# Engineering an antibody Fv against a saposin B-type domain

The target was the saposin B-type domain of human proactivator polypeptide-like 1. The site considered here spans helices and adjoining loops, with a mixture of nonpolar, polar and charged side chains.

Target sequence: QGSFCNGCKRLLTVSSHNLESKSTKRDILVAFKGGCSILPLPYMIQCKHFVTQYEPVLIESLKDMMDPVAVCKKVGACHGPR

Starting Fv: VH: QVQLQESGPGLVKPSETLSLTCTVSGFSVSDANLHWVRQAPGKGLEWLGVINFFRRTRYNTPFTSRLTISVDTSKNQFSLKLSSVTAADTAVYYCARFYDNALDHWGQGTLVTVSS VL: EIVLTQSPDFQSVTPKEKVTITCRASQSVGNALHWYQQKPDQSPKLLIKHASELASGIPSRFSGSGSGTDFTLTINSLEAEDAATYYCQQDKGGRYTFGQGTKLEIK

Here is the predicted structure of the unmutated complex.
Amino acid sequence: QGSFCNGCKRLLTVSSHNLESKSTKRDILVAFKGGCSILPLPYMIQCKHFVTQYEPVLIESLKDMMDPVAVCKKVGACHGPR
Amino acid sequence: QVQLQESGPGLVKPSETLSLTCTVSGFSVSDANLHWVRQAPGKGLEWLGVINFFRRTRYNTPFTSRLTISVDTSKNQFSLKLSSVTAADTAVYYCARFYDNALDHWGQGTLVTVSS
Amino acid sequence: EIVLTQSPDFQSVTPKEKVTITCRASQSVGNALHWYQQKPDQSPKLLIKHASELASGIPSRFSGSGSGTDFTLTINSLEAEDAATYYCQQDKGGRYTFGQGTKLEIK
């Protein structure tokens, strides 16, 4: 497990407040990018690029009601034991 | 470790609202999706609904008009309210955590009886 | 709505025998199919996730297989403590259903 796994899970957890009232793809992505803004500058930029890069997977995962660790495995940030 | 514990009244009168709370320890309610499942006496498991990590809910179709699931992050709790209950709502109610694609931890269950 | 149908509803079995329980989905669920054990007067316990992945702490005599619509739970060499009701559950599309359950008893 790389350090990005914990970063991915933390992003989803921190973004929970910003996601609470959002219903459109655009508003949801803005909420995720807003969640990135609590990170120090090098990581904030990387986080926003990550959200942009994985937009279709992130939106699909939310539609499927996936939990944070499952989402992070789906995007490749986390790897679980077999 | 991860624990979930249901609490609430064991007896509810018909037409009133059934209200239960699940107190969680060993993880934050913000890190997982949180479910309610019930089991009528002698019957199988029936999924009621979920509140996900960002506070969106999804309810089993028969319950859409009567069921509310909510979370209280400050108390690390989530709750169920089921309105307009009848005897058909008598069941053991379980809270459960959905984590890494499965319901991996369950509460011990609490029996709720709907009776006059 | 995806309906899960288990077979059999009930089975009385001898210790040490192999037991097979099936779960059929009305639509494909890919591998989003999970198995739970519920012993009398206890809450359900996760046995298998994603059709075939054994949950932590579950004895290796339990195994699962299948994908799509047809799934199987196998207990190799049944033990007395395995007397329980077994449920399959699917979560495709973020909507959840359980099979009706299969009750195993020891002869």
């Amino acid at each position: 497990q790389g350090s990005f796994c914990n970063g991915c899970k933390r992003l989803l957890t921190v973004s929970s407040h910003n996601l609470e009232s959002k219903s459109t793809k655009r508003d949801i992505l803005v909420a995720f990018k807003g969640g990135c803004s609590i990170l120090p500058l090098p990581y904030m930029i990387q986080c926003k690029h990550f959200v942009t890069q994985y937009e279709p997977v992130l939106i699909e995962s939310l539609k499927d009601m996936m939990d944070p660790v499952a989402v992070c495995k789906k995007v490749g940030a986390c790897h679980g034991p077999r | 470790q991860v624990q979930l514990q249901e609490s609430g009244p064991g007896l509810v009168k018909p037409s009133e609202t059934l209200s239960l709370t699940c107190t969680v320890s060993g993880f934050s309610v913000s890190d997982a999706n949180l479910h309610w499942v019930r089991q009528a006496p002698g019957k199988g498991l029936e999924w009621l609904g979920v509140i996900n990590f960002f506070r969106r809910t999804r309810y089993n179709t028969p319950f859409t008009s009567r069921l509310t699931i909510s979370v209280d992050t400050s108390k690390n709790q989530f709750s169920l309210k089921l309105s307009s209950v009848t005897a058909a709502d008598t069941a053991v109610y379980y809270c459960a955590r959905f984590y890494d694609n499965a319901l991996d931890h369950w509460g011990q269950g609490t029996l709720v009886t709907v009776s006059s | 709505e995806i309906v899960l149908t288990q077979s059999p509803d009930f089975q009385s079995v001898t210790p040490k025998e192999k037991v097979t329980i099936t779960c059929r989905a009305s639509q494909s669920v890919g591998n989003a199919l999970h198995w739970y054990q519920q012993k009398p007067d206890q809450s359900p316990k996760l046995l298998i996730k994603h059709a075939s992945e054994l949950a932590s702490g579950i004895p290796s005599r339990f195994s699962g297989s299948g994908s799509g619509t047809d799934f199987t739970l196998t207990i190799n060499s049944l033990e007395a403590e395995d007397a329980a009701t077994y449920y399959c559950q699917q979560d495709k599309g973020g909507r959840y259903t359980f099979g009706q359950g299969t009750k195993l008893e020891i002869k």

Numbering runs sequentially along each chain and follows no antibody scheme. Binder residues are labelled VH or VL, and all others belong to the target. Every structure and every effect on binding was computed from a model of the interface, with nothing measured. The starting Fv, the first running best, could not be placed reliably on the target.

## Trial 1: VH F54Y/F98H

VH F54Y/F98H was predicted to boost binding greatly and became the running best. In CDR-H2, VH Y54 rested against target I28 and L62 and hydrogen-bonded to the L62 backbone. In CDR-H3, VH H98 formed a hydrogen bond with target D67. Both changes supplied polar groups that phenylalanine lacks, but their contributions could not be separated.

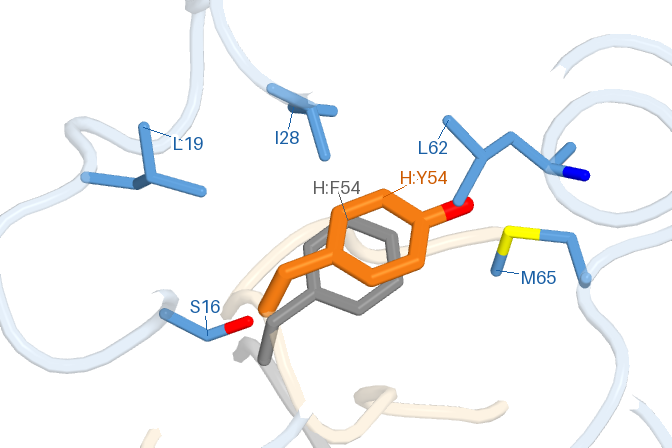
VH F54Y, with the old side chain in gray, the new one in orange, and target S16, L19, I28, L62 and M65 in blue. In every panel, a dashed line is a polar contact in that particular model; the text follows the consensus of the predictions, so the two can differ.

## Trial 2: VH D31N

Predicted affinity was lower with VH D31N, which was discarded. The CDR-H1 aspartate had only grazed target T13 and P68, whereas asparagine hydrogen-bonded to T13. Nearby, VH F53 and VH Y54 changed partners, the latter leaving target I28. This rearrangement, or the lost charge, may have outweighed the new bond.

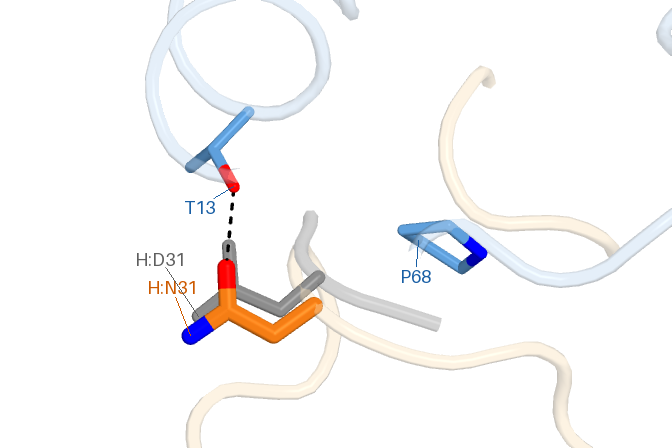
VH D31N beside target T13 and P68.

## Trial 3: VH A102H

The modelled interface deteriorated with VH A102H, so alanine stayed. It had lain at the edge of contact with target D67, and the larger histidine found no stable partner. VH D31 and VH D100 both gained contacts, leaving the decline without a clear explanation.

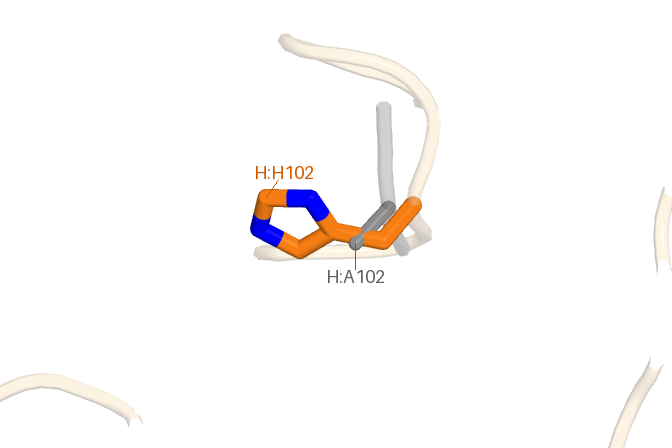
VH A102H, with no target residue near enough to be drawn.

## Trial 4: VH D31M

VH D31M was predicted to be strongly deleterious and was dropped. Like aspartate, methionine only brushed target T13 and P68, so its nonpolar side chain probably found little burial. Although new contacts formed elsewhere, VH Y54 lost both target I28 and its bond to the L62 backbone.

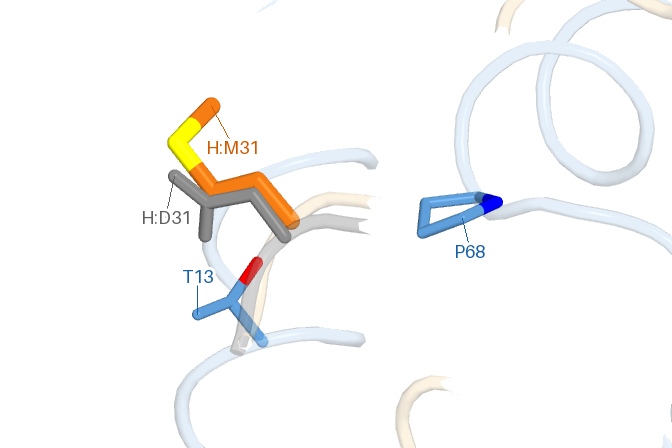
VH D31M near target T13 and P68.

## Trial 5: VH N33L

With VH N33L, the modelled interaction became much weaker, and the running best stood. The CDR-H1 asparagine had hydrogen-bonded to the backbone of target M65 while touching D67. Leucine lay against M65, M66 and D67, but its side chain cannot form hydrogen bonds. Covering a polar backbone group without pairing it was a plausible cost.

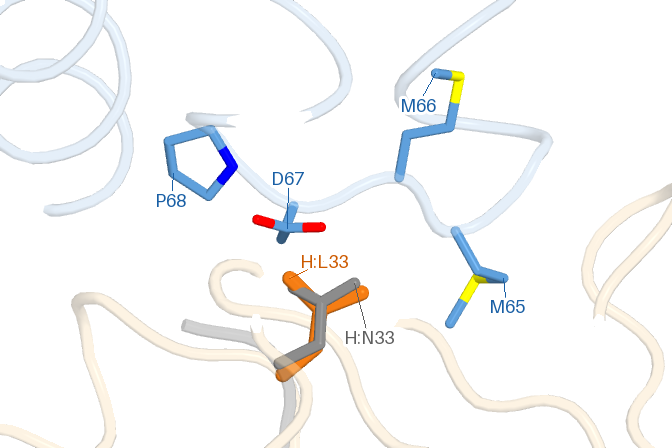
VH N33L with target M65, M66, D67 and P68.

## Trial 6: VH Y54L

VH Y54L was predicted to diminish binding and was not kept. Leucine retained target I28 and L62 and reached S16, but gave up tyrosine's bond to the L62 backbone. VH F53 and VH R56 also lost contacts, which new backbone bonds from VH R55 apparently did not offset.

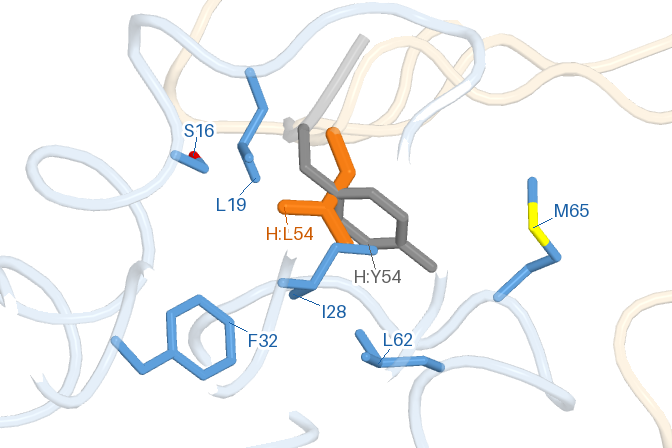
VH Y54L among target S16, L19, I28, F32, L62 and M65.

## Trial 7: VH N33G/Y54L

The double change VH N33G/Y54L lowered predicted affinity, and neither part was retained. Lacking a side chain, VH G33 lost the bond to the target M65 backbone and scarcely reached D67. VH L54 met target I28, F32 and L62 without tyrosine's hydrogen bond. Leucine had already been unfavorable alone, so glycine's share was uncertain.

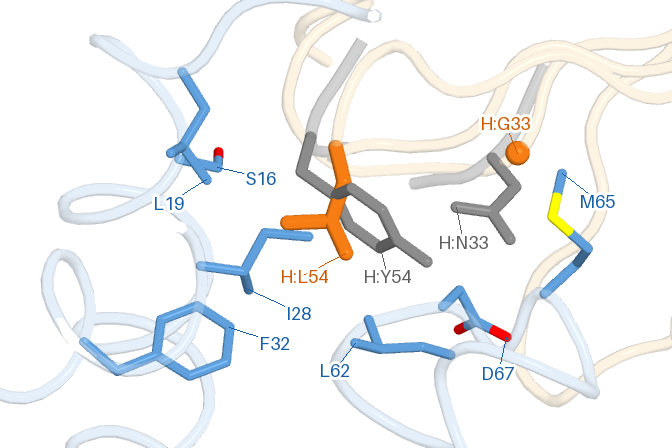
VH N33G/Y54L with target residues including I28, F32, L62, M65 and D67.

## Trial 8: VH S30Q/VL G94E

VH S30Q/VL G94E weakened the modelled interaction and was set aside. VH S30 had skimmed target T13 and H17, while VL G94 in CDR-L3 had bonded backbone to backbone with target D64. The Fv now adopted a different pose, with VH Q30 against target I38 and VL E94 just reaching target K22. Glycine allows backbone shapes that glutamate disfavors, but either change could have caused the shift.

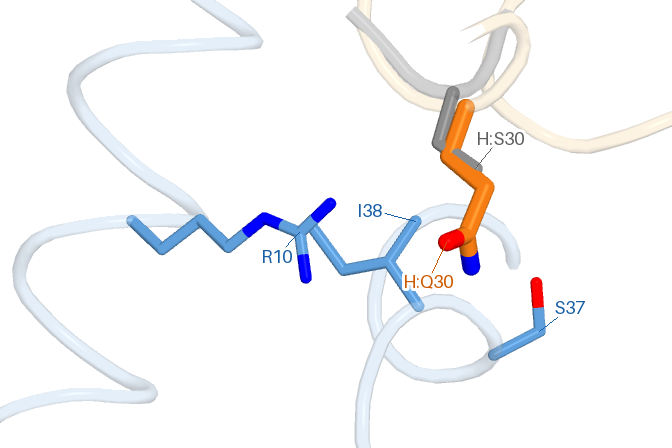
VH S30Q near target R10, S37 and I38, with the old binder superimposed on the new pose.

## Trial 9: VH Y54I

The modelled interface improved with VH Y54I, giving a new running best. Isoleucine surrendered the bond to the target L62 backbone but kept I28 and L62 and added L19. VH F53 also gained target L62, and VH R56 no longer sat near the like-charged target K25. Since leucine had fared worse here, the fit of the β-branched side chain probably mattered beyond hydrophobicity alone.

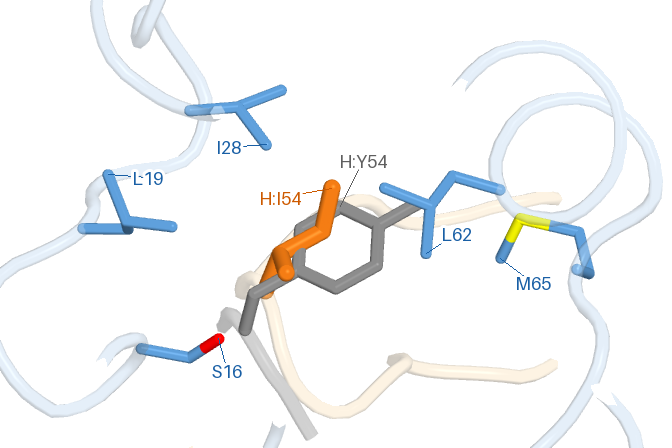
VH Y54I among target S16, L19, I28, L62 and M65.

## Trial 10: VH D100T

Predicted affinity fell sharply with VH D100T, and aspartate was retained. Threonine preserved the main-chain bond to target D67 and the contact with V69. It also touched K73, but could not replace aspartate's salt bridge to that lysine. The lost charge pair was the likeliest cause, perhaps compounded by the loss of the bond between VL G94 and target D64.

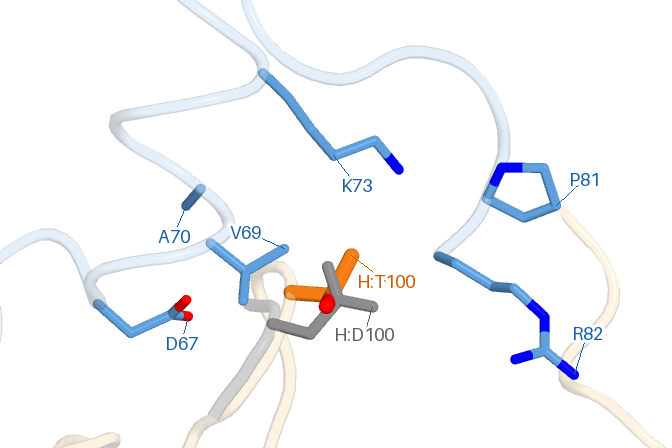
VH D100T with target D67, V69, A70, K73, P81 and R82.

## Trial 11: VH I54F

Restoring the original residue through VH I54F was predicted to diminish binding greatly, so isoleucine stayed. Phenylalanine kept target L19 and L62 but exchanged nonpolar I28 for polar S16, and VH R56 switched backbone partners. The flat ring may have fitted less well than isoleucine while lacking the hydroxyl that had let tyrosine form a hydrogen bond.

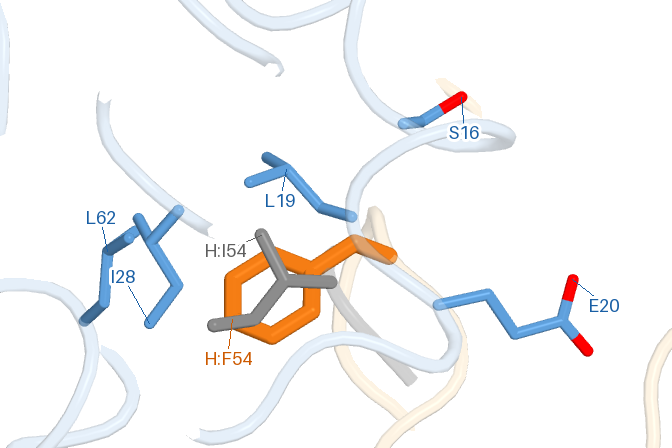
VH I54F beside target S16, L19, E20, I28 and L62.

## Trial 12: VH N33L/D100L

The modelled interface deteriorated severely with VH N33L/D100L, which was discarded. The leucines removed the amide that bonded to the target M65 backbone and the carboxylate that paired with target K73. The Fv could no longer be placed reliably, so no new contacts could be read, but the result agreed with the earlier single changes at both positions.

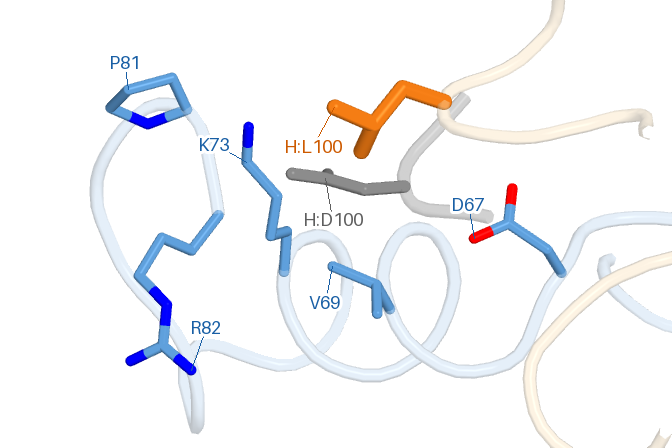
VH D100L with target D67, V69, K73, P81 and R82.

## Trial 13: VH H98L

VH H98L was predicted to be slightly beneficial and joined VH I54 in the running best. Leucine rested against target D67 where histidine had hydrogen-bonded to it. Further along CDR-H3, VH Y99 gained contact with target R82, and VH D100 settled against target K73. The small gain may have come from better seating of the loop, since leucine offers little to a carboxylate.

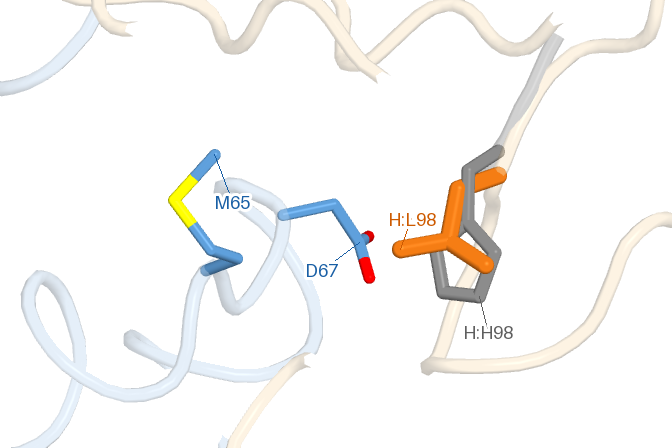
VH H98L near target M65 and D67.

## Trial 14: VH R55G

Predicted affinity was far lower with VH R55G, and the change was dropped. Arginine had made only glancing contact with target S16, H17, L19 and S21, yet the glycine variant had no dependable placement. Such light contacts did not explain the loss. Greater CDR-H2 flexibility or the missing charge might have contributed.

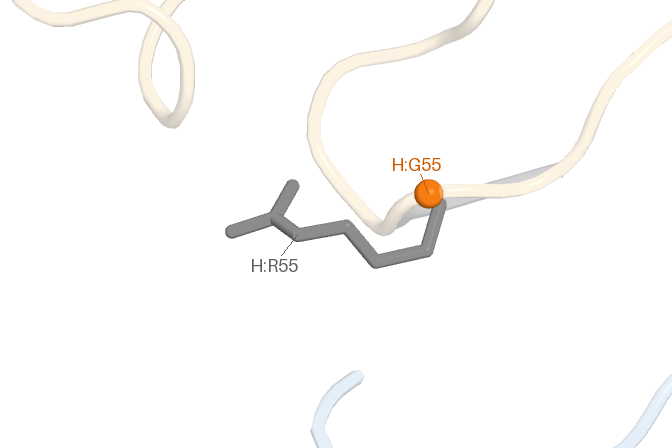
VH R55G, with the old binder superimposed on the new pose and no target residue near enough to be drawn.

## Trial 15: VH R55K/L98F

VH R55K/L98F made the modelled interaction much weaker and was not carried forward. VH K55 replaced arginine's light contacts with a salt bridge to target E20, while VH F98 touched target D67 as leucine had. However, VH N33 lost a bond to the target M66 backbone, VH Y99 lost target R82, and VL K49 approached the like-charged target K73. These costs may have exceeded the value of the salt bridge, though neither change could be blamed alone.

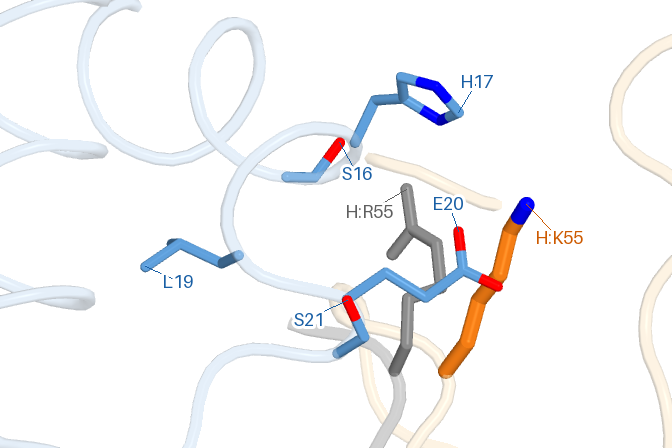
VH R55K with target S16, H17, L19, E20 and S21.

## Trial 16: VH S30T/N33I

VH S30T/N33I was predicted to be deleterious, leaving the running best in place. VH T30 merely traded a marginal contact with target H17 for one with T13. VH I33 lay against target M66 and D67 but lacked asparagine's bonds to the M65 and M66 backbones. That loss resembled the one with VH N33L, although the paired change prevented a firm assignment.

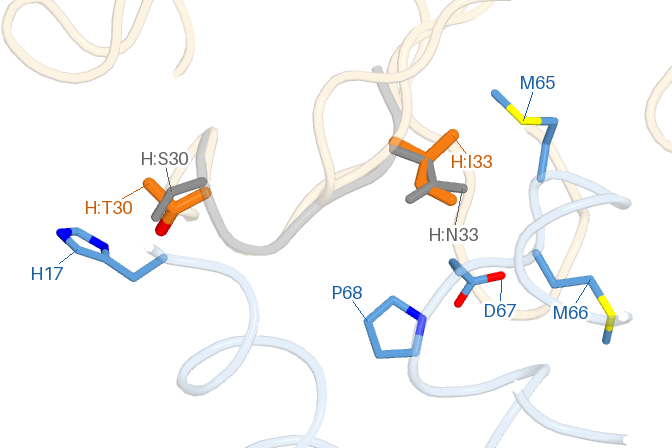
VH S30T/N33I with target H17, M65, M66, D67 and P68.

## Trial 17: VL G93H

VL G93H lowered predicted affinity and was not adopted. Glycine had lightly touched target K63 and D64, while histidine grazed only D64. Elsewhere, VH N33 lost its bond to target M66 and VH I54 lost target L62, although VH R55 gained a salt bridge to target E20. Added bulk in CDR-L3 may have shifted how VH sat.

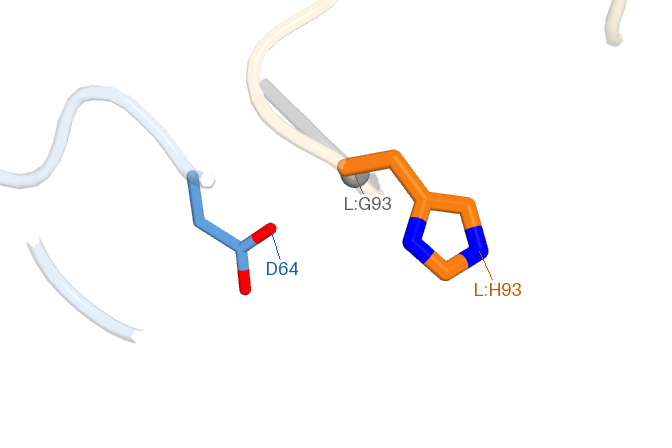
VL G93H beside target D64.

## What the predictions favored

The best design came from trial 13 and differed from the start by VH F54I/F98L. Its interface was modelled with confidence, and its predicted affinity was far higher than that of the starting Fv.

Final Fv: VH: QVQLQESGPGLVKPSETLSLTCTVSGFSVSDANLHWVRQAPGKGLEWLGVINFIRRTRYNTPFTSRLTISVDTSKNQFSLKLSSVTAADTAVYYCARLYDNALDHWGQGTLVTVSS VL: EIVLTQSPDFQSVTPKEKVTITCRASQSVGNALHWYQQKPDQSPKLLIKHASELASGIPSRFSGSGSGTDFTLTINSLEAEDAATYYCQQDKGGRYTFGQGTKLEIK

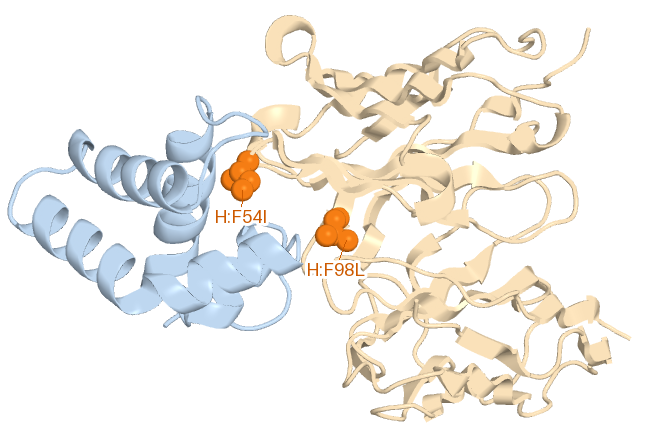
The final complex, with the target in pale blue, the binder in pale orange and the VH F54I/F98L side chains as orange spheres.

At the nonpolar patch around target L19 and L62, the predictions favored isoleucine at VH 54 over tyrosine, leucine or phenylalanine, with VH F53 alongside against target L12, L62 and P68. At VH 98, leucine had a slight edge over histidine.

The target stretch from K63 to K73 called mainly for polar partners. These included an amide at VH 33 for the target M65 and M66 backbones and a negative charge at VH 100 for target K73. The main chains of VH D100 and VH N101 bonded to target D67, and that of VL G94 to target D64. VH R56 and VH R58 bonded to the backbones of target S23 and K63, respectively, and VH Y99 covered target V69 and R82.

The predictions argued against trading the VH 33 amide or the VH 100 charge for nonpolar contact. They also favored keeping VH D31, which finally hydrogen-bonded to target H17, along with VH R55 and the small residues VH A102 and VL G93. Light contact did not make a position safe to change, and a new hydrogen bond or salt bridge did not ensure higher predicted affinity when neighboring contacts were disturbed.